# Nanobody substitutions against a DUF2914 domain-containing protein

The target is a DUF2914 domain-containing protein from Gammaproteobacteria.

Target sequence: MKISLSRFILFTTMAWCLVNTPAHAQDGIWDRDHIARGILTSGIEDREPVDDLGTETVHPGNAEWRVYFFTQVLQQNDMEIAHLWFHGGELVAEVALPIGSENWRTYSSKVIRPQDSGDWRVLVVNSEQEMLLEYNFYVAGSE

Starting nanobody: QVQLQESGGGLVQPGGSLRLSCAASGTDLSLNSLGWYRQAPGKERELVASITNQGDIDYAESVEGRFTISRDNVKNTLYLQMNSLKPEDTAMYYCRDVTTKSWGQGTQVTVSS

Computed backbone of the complex, before any changes:
């Protein structure tokens, strides 16, 4: 019985894909019907994020660095949302956010100190306690 | 228990200004997310402006550039400065502590020539 080359190639390809999974890829819950955009950003101008820090960023070394989590929220106008900020698995802020229309841009912020490097998370929940977004990110320390 | 009391409404001509105040007791407004809402006759209540406990501010598009939300933590009072008022701004205006889900009784703003 001959073992085909195509089976060998397929097995190698699947193994490669499993090994190359990014450590900080967006892997949390994201209700795309109700959260059109979730963006970690260094600032907000004209109700829009100025940049996208992604899921891995480096603390700039400032004594106090304010980051923003921007959400564009769809079809939640009869409810409210909250941003729950976690550092190292501990809740460090809960920010209630009203929703003003069927397509609403809103955000919260958190000061991250140089010693607050590590794993961070923002959970977005609505007033019926449904989780709409889990955004995990890592802040590498500056020296 | 949280109590919110609005004041500063009234009758004003188009292009005029008003400053609304919301005095709070039973809560520390500096710890909470707050908002101003309005309800015109025959309309649903709508969000006008908000400020979070982190100091982040947002506005409805219909009022941006004309209205300014602010908070005085010493007086435990929320404000809405309304400039360049238009007839469509006519409504009952409500203060809300979004964190505690508490409402004020409302203050009437009427913009009429």
């Amino acid at each position: 019985m001959k073992i085909s080359l195509s089976r060998f190639i397929l097995f190698t390809t699947m193994a490669w894909c499993l090994v190359n999974t990014p450590a900080h890829a967006q892997d949390g819950i994201w209700d795309r019907d109700h959260i059109a955009r979730g963006i970690l950003t260094s600032g907000i101008e004209d109700r829009e994020p100025v940049d996208d820090l992604g899921t891995e960023t480096v603390h700039p070394g400032n004594a106090e660095w304010r980051v923003y989590f921007f959400t564009q929220v769809l079809q939640q106008n009869d409810m409210e949302i909250a941003h729950l900020w976690f550092h190292g698995g501990e809740l460090v802020a809960e920010v209630a956010l009203p929703i003003g229309s069927e397509n609403w841009r809103t955000y919260s912020s958190k000061v991250i100190r140089p010693q607050d490097s590590g794993d961070w998370r923002v959970l977005v929940v609505n007033s019926e306690q449904e989780m709409l977004l889990e955004y995990n990110f890592y802040v590498a320390g500056s020296e | 228990q949280v109590q919110l009391q609005e004041s500063g409404g009234g009758l004003v001509q188009p292009g005029g200004s008003l400053r609304l105040s919301c005095a709070a007791s039973g809560t520390d407004l500096s710890l909470n997310s707050l908002g101003w809402y309005r309800q015109a006759p025959g309309k649903e209540r709508e969000l006008v402006a908000s400020i979070t406990n982190q100091g982040d501010i947002d506005y409805a598009e219909s009022v941006e550039g004309r209205f300014t939300i602010s908070r005085d933590n010493v007086k435990n009072t929320l404000y809405l400065q309304m400039n360049s008022l238009k007839p469509e701004d006519t409504a009952m205006y409500y203060c809300r502590d979004v964190t505690t889900k508490s409402w004020g009784q409302g203050t009437q703003v009427t913009v009429s020539s």

All structures and binding effects here are computed, and none has been tested by experiment.

## T52M

T52M, in CDR2, is a predicted loss for binding. The binder's Thr52 rests against target Val95, whereas Met52 meets target Arg47, Thr106 and Tyr107 in a different pose. The longer side chain may not fit the original arrangement. The starting design remains the incumbent.

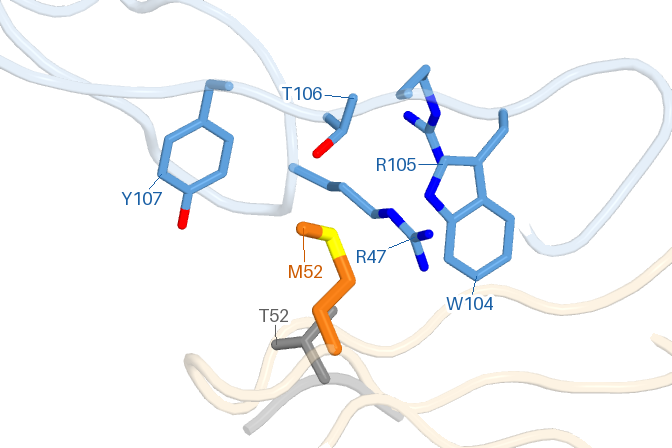
T52M near target Arg47, Thr106 and Tyr107, with the old binder laid onto the new pose (old side chain gray, new orange, target blue). Throughout, dashed lines are the polar contacts of just the one model drawn; some don't hold up in repeat predictions, and the text doesn't count them.

## D28I

Predicted binding to the target under D28I is impaired. Neither aspartate nor isoleucine at this CDR1 position touches the target consistently, so the contacts do not explain the loss. Asp28 stays in the binder.

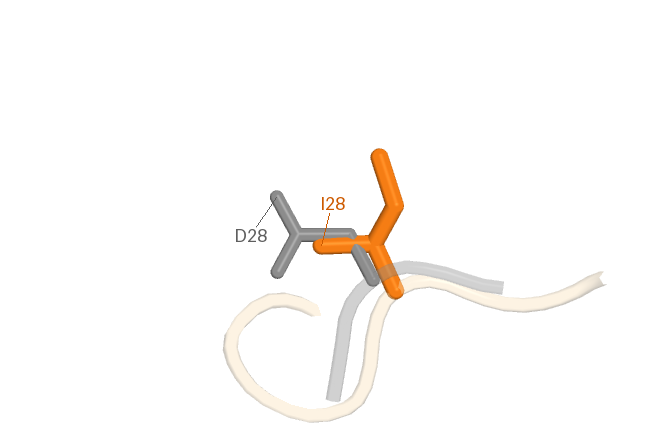
D28I, with no target residue close enough to draw.

## I57N

The binder with I57N is expected to roughly match the incumbent. This CDR2 residue hydrogen-bonds to target Tyr107 through its backbone, before and after the substitution, which may be why the side chain matters little. The variant is not carried forward.

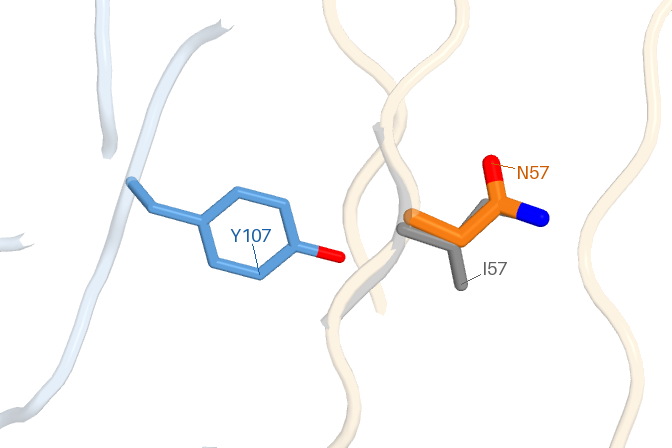
I57N beside target Tyr107.

## N53Q

With N53Q, modeled binding gets much worse. Asn53 in CDR2 only grazes target Glu94 and Val95, and Gln53 brushes target Ala96, Leu97 and Pro98 in a different pose. Such faint contacts do not show why one extra methylene costs so much.

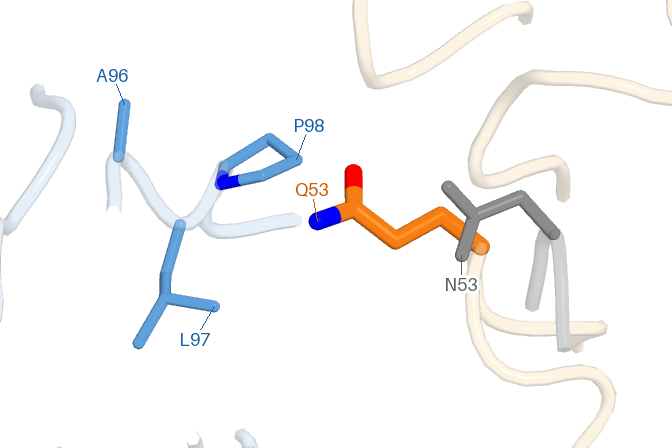
N53Q near target Ala96, Leu97 and Pro98, with the old binder laid onto the new pose.

## S33R

S33R is a large predicted loss for binding. Ser33 in CDR1 lies against target Ala96 and hydrogen-bonds to its backbone, but the arginine variant cannot be placed reliably on the target. So close an approach to a strand probably leaves no room for a long, charged side chain.

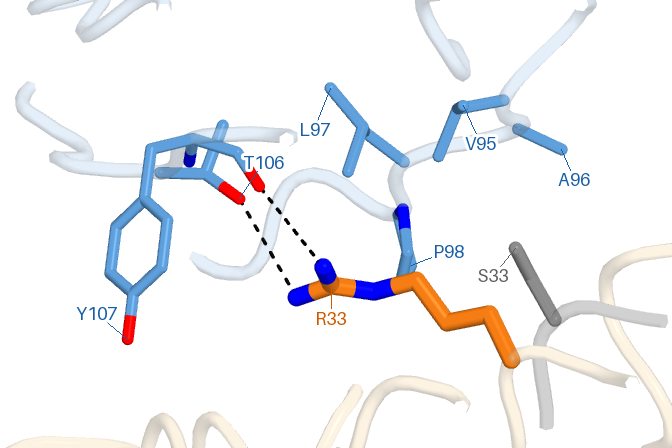
S33R with target Val95, Ala96, Leu97 and Pro98.

## S50A

Computed binding under S50A is severely impaired. Ser50 in CDR2 sits against target Pro98, and with alanine the binder's placement becomes uncertain. Only a hydroxyl is removed, which suggests that this group matters, although it shows no hydrogen bond to the target.

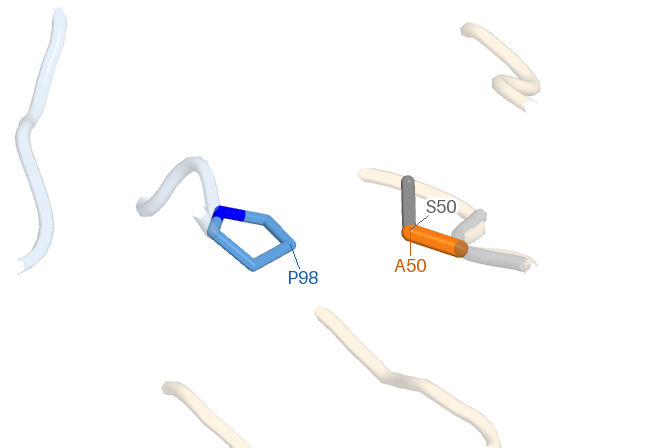
S50A beside target Pro98, with the variant laid onto the earlier pose.

## S50G

The binder with S50G is predicted to underperform the incumbent. Glycine gives up the steady contact with target Pro98, and a new hydrogen bond from binder Asp58 to target Thr106 apparently fails to compensate. The contacts leave open why glycine costs less than alanine.

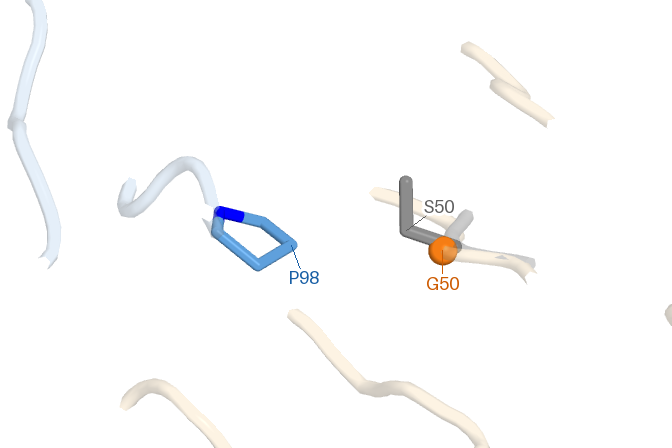
S50G beside target Pro98.

## L34M

When it comes to L34M, predicted binding gets better, and this variant becomes the incumbent. Neither leucine nor methionine at this CDR1 position makes steady contact with the target. The gains appear in CDR2, where binder Asp56 now touches target Ser108, and binder Asp58 both packs against and hydrogen-bonds to target Thr106. Position 34 usually faces a nanobody's core, so the more flexible methionine may act by adjusting how the neighboring loop sits.

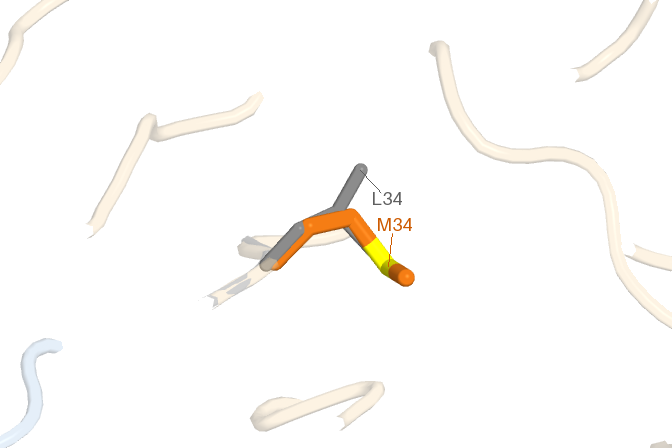
L34M, with no target residue near enough to show.

## S50Q

S50Q is a major loss for modeled binding. Gln50 in the binder still touches target Pro98, but the surrounding contacts rearrange. Binder Asp58 trades its hold on target Thr106 for a salt bridge with target Arg47, while framework Glu64 loses contact with that arginine. Binder Asn53 gains a hydrogen bond to the backbone of target Glu94. Together with alanine and glycine, this result suggests that position 50 needs both serine's small size and its hydroxyl.

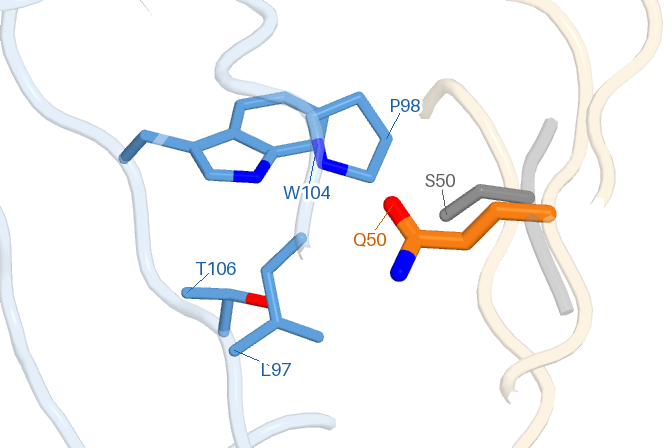
S50Q among target Leu97, Pro98, Trp104 and Thr106.

## Q54D

Predicted binding to the target under Q54D is improved. Gln54 in CDR2 scarcely reaches target Arg66 and Ser109, whereas Asp54 forms salt bridges with target Arg66 and Lys110. Binder Asp58 also gains contact with target Trp104. The likely benefit is a negative charge facing a basic patch that the neutral amide left largely unused. The new incumbent carries L34M+Q54D.

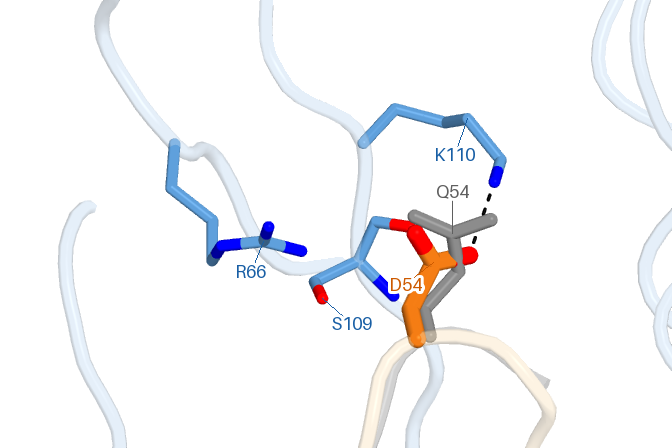
Q54D with target Arg66, Ser109 and Lys110.

## K101N

The binder with K101N is about level with the incumbent in predicted binding. Lys101 in CDR3 forms a salt bridge with target Glu80, and asparagine has no lasting target contact. The bridge seems dispensable, perhaps because binder Arg96 also pairs with that glutamate. The incumbent keeps its lysine.

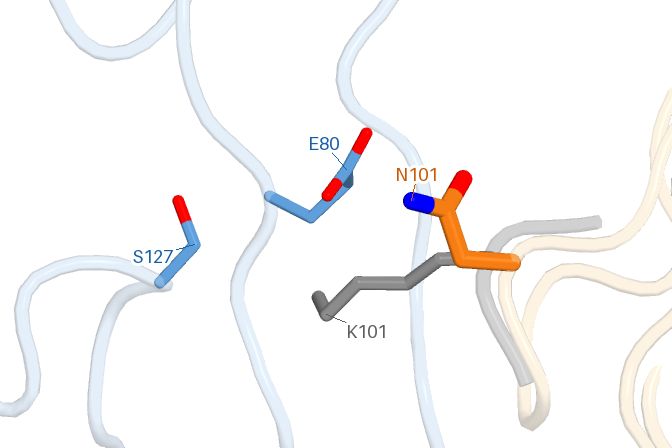
K101N near target Glu80 and Ser127.

## D56G

With D56G, computed binding gets far worse. Asp56 in CDR2 lies along target Tyr107 and Ser108 and hydrogen-bonds to both the backbone and side chain of target Ser109. Glycine retains only a light touch on the tyrosine.

Binder Asp54 gains a hydrogen bond to the backbone of target Ser109 but loses its salt bridges, and binder Ile57 loses its backbone bond to target Tyr107. The aspartate at 56 appears to hold its neighbors in position.

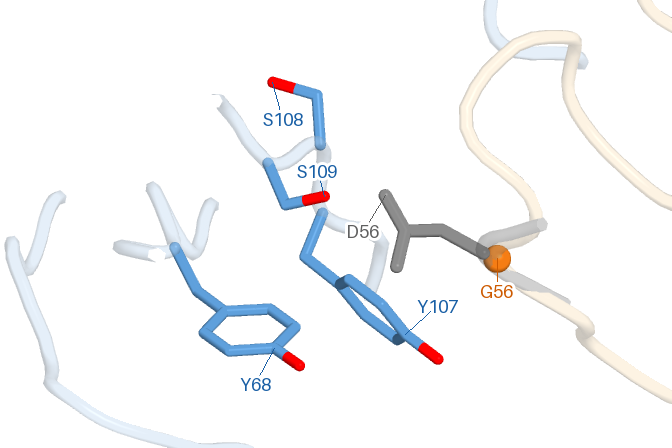
D56G with target Tyr68, Tyr107, Ser108 and Ser109.

## D56Q

D56Q is a steep predicted loss for binding. The pose shifts, and binder Gln56 hydrogen-bonds to target Thr106 and the backbone of target Arg105 and Tyr107, while packing against the threonine and tyrosine. Binder Tyr37 picks up target Met79, and binder Thr52 moves from target Val95 to Leu97.

Binder Ser33 no longer packs against target Ala96, and binder Asp54 exchanges its bridge to target Lys110 for a bond to the Ser109 backbone. The new contacts apparently cannot repay the loss of the original alignment.

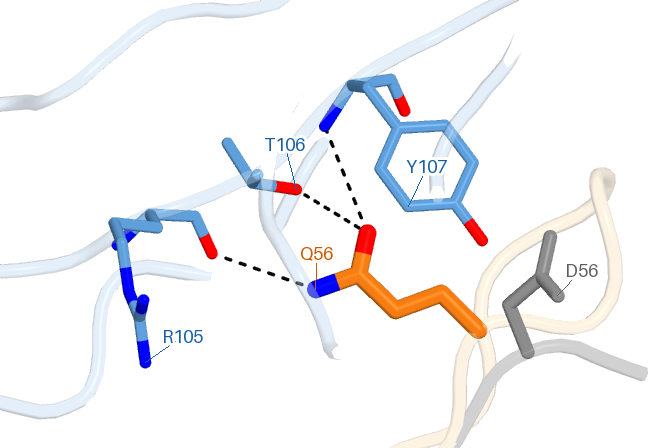
D56Q near target Arg105, Thr106 and Tyr107, with the old binder laid onto the new pose.

## D54W

Modeled binding under D54W is greatly impaired. The salt bridges to target Arg66 and Lys110 disappear, and tryptophan only skims target Arg66 and Ser109. Binder Asp58 also loses contact with target Trp104. As with the original glutamine, a neutral side chain makes little of this patch, suggesting that charge counts for more than bulk.

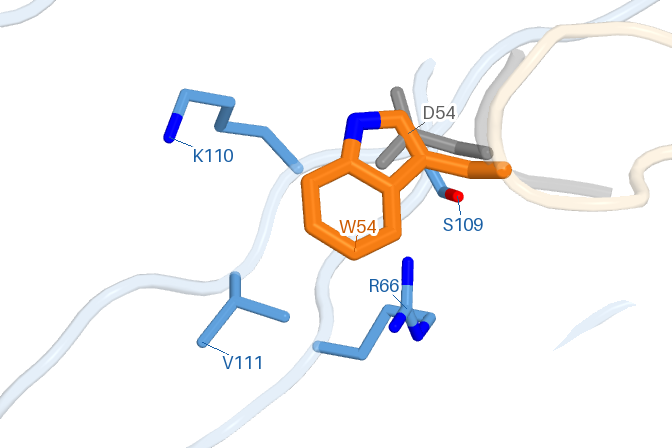
D54W with target Arg66, Ser109, Lys110 and Val111.

## I57V

The binder with I57V is expected to bind about as well as the incumbent, which stays in place. The backbone hydrogen bond to target Tyr107 survives, although binder Asp58 no longer touches target Trp104. Like asparagine, valine fits the view that position 57 contributes mainly through its main chain.

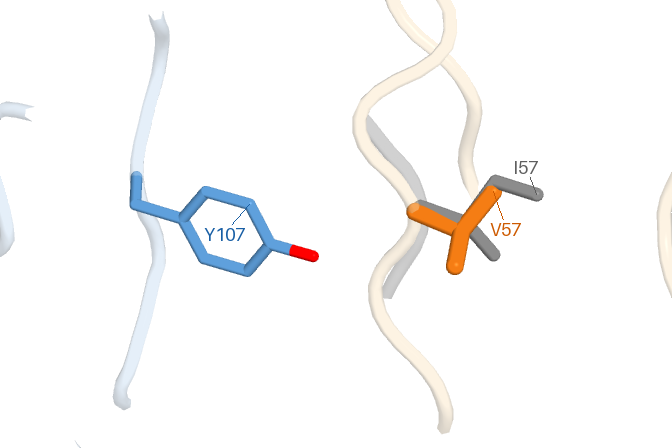
I57V beside target Tyr107.

## D56I

As for D56I, predicted binding falls sharply. Isoleucine preserves the packing against target Tyr107 and Ser108, but its side chain cannot hydrogen-bond to target Ser109. The binder again loses the Asp54 salt bridges and the Ile57 backbone bond. In their place, binder Asn53 engages target Val95 and the Glu94 backbone, and binder Asp54 bonds to the backbone of target Ser109. Packing alone seems insufficient at position 56.

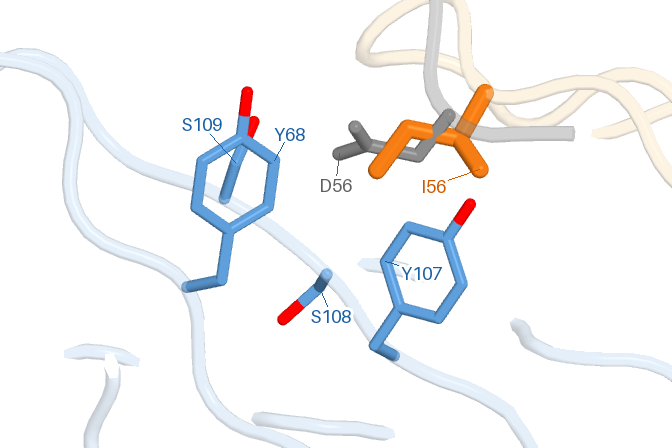
D56I with target Tyr68, Tyr107, Ser108 and Ser109.

## T52D

T52D is a large loss for computed binding. Aspartate still touches target Val95, but binder Asp56 loses contact with target Ser108, and binder Ile57 loses its bond to target Tyr107. A carboxylate is a poor partner for a hydrophobic valine. Given the methionine result too, this site probably prefers a side chain that is both compact and uncharged.

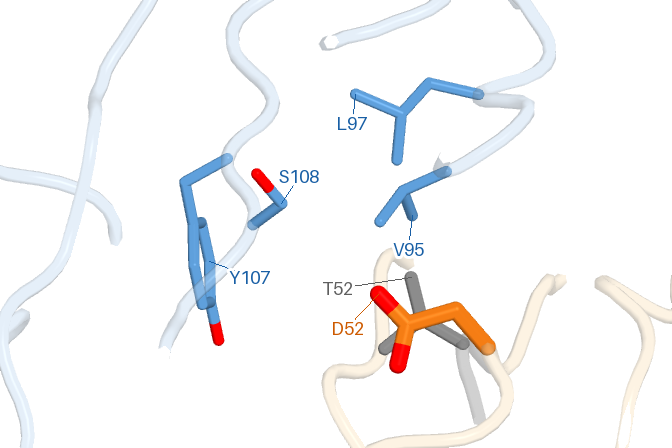
T52D among target Val95, Leu97, Tyr107 and Ser108.

## D56T

Predicted binding under D56T is badly impaired. Threonine keeps only the packing against target Tyr107. As with isoleucine, the binder loses the Asp54 salt bridges and the Ile57 backbone bond, and its Asn53 and Asp54 gain the same alternative contacts. No replacement tried at 56 reproduces the hydrogen bonds to target Ser109, which likely depend on the reach and geometry of aspartate's carboxylate.

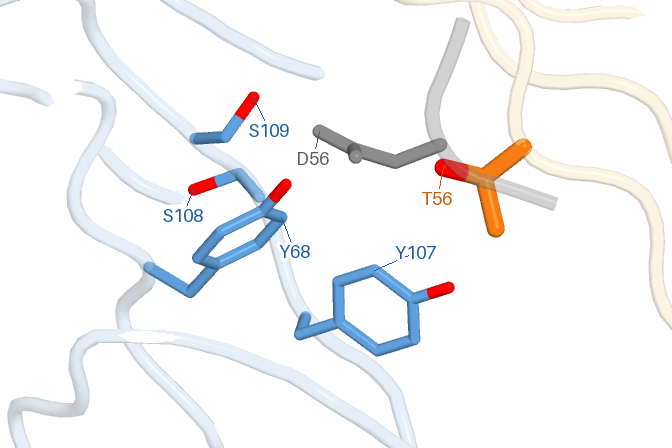
D56T with target Tyr68, Tyr107, Ser108 and Ser109.

## L34M+Q54D

The best design overall is L34M+Q54D. It is predicted to bind far better than the starting nanobody, and its interface is modeled with confidence.

Final sequence: QVQLQESGGGLVQPGGSLRLSCAASGTDLSLNSMGWYRQAPGKERELVASITNDGDIDYAESVEGRFTISRDNVKNTLYLQMNSLKPEDTAMYYCRDVTTKSWGQGTQVTVSS

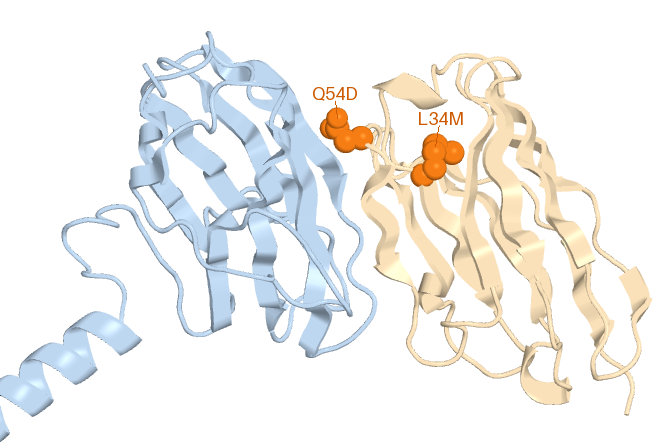
The final complex, with the target pale blue, the binder pale orange and the L34M+Q54D side chains as orange spheres.

The predictions favor a binder with an acidic CDR2. Its Asp56 hydrogen-bonds to target Ser109, its Asp54 pairs with target Arg66 and Lys110, and its Asp58 engages target Trp104 and Thr106. Methionine at binder position 34 appears to help indirectly.

Along the target stretch from Val95 to Pro98, the predictions favor the binder's small, neutral, hydroxyl-bearing Ser33, Ser50 and Thr52. Other contacts are present but unprobed by substitution: binder Leu47 and Val98 lie against target Pro98, the binder's Tyr59 backbone and Glu64 hold target Arg47, and binder Arg96 pairs with target Glu80.

Binder positions 57 and 101 tolerate the substitutions tried, while Asp28 and Asn53 fare better than their replacements. For predicted binding, the changes to avoid are added length or charge at 33 and 52, a smaller or larger residue at 50, a neutral side chain at 54, and the loss of aspartate at 56.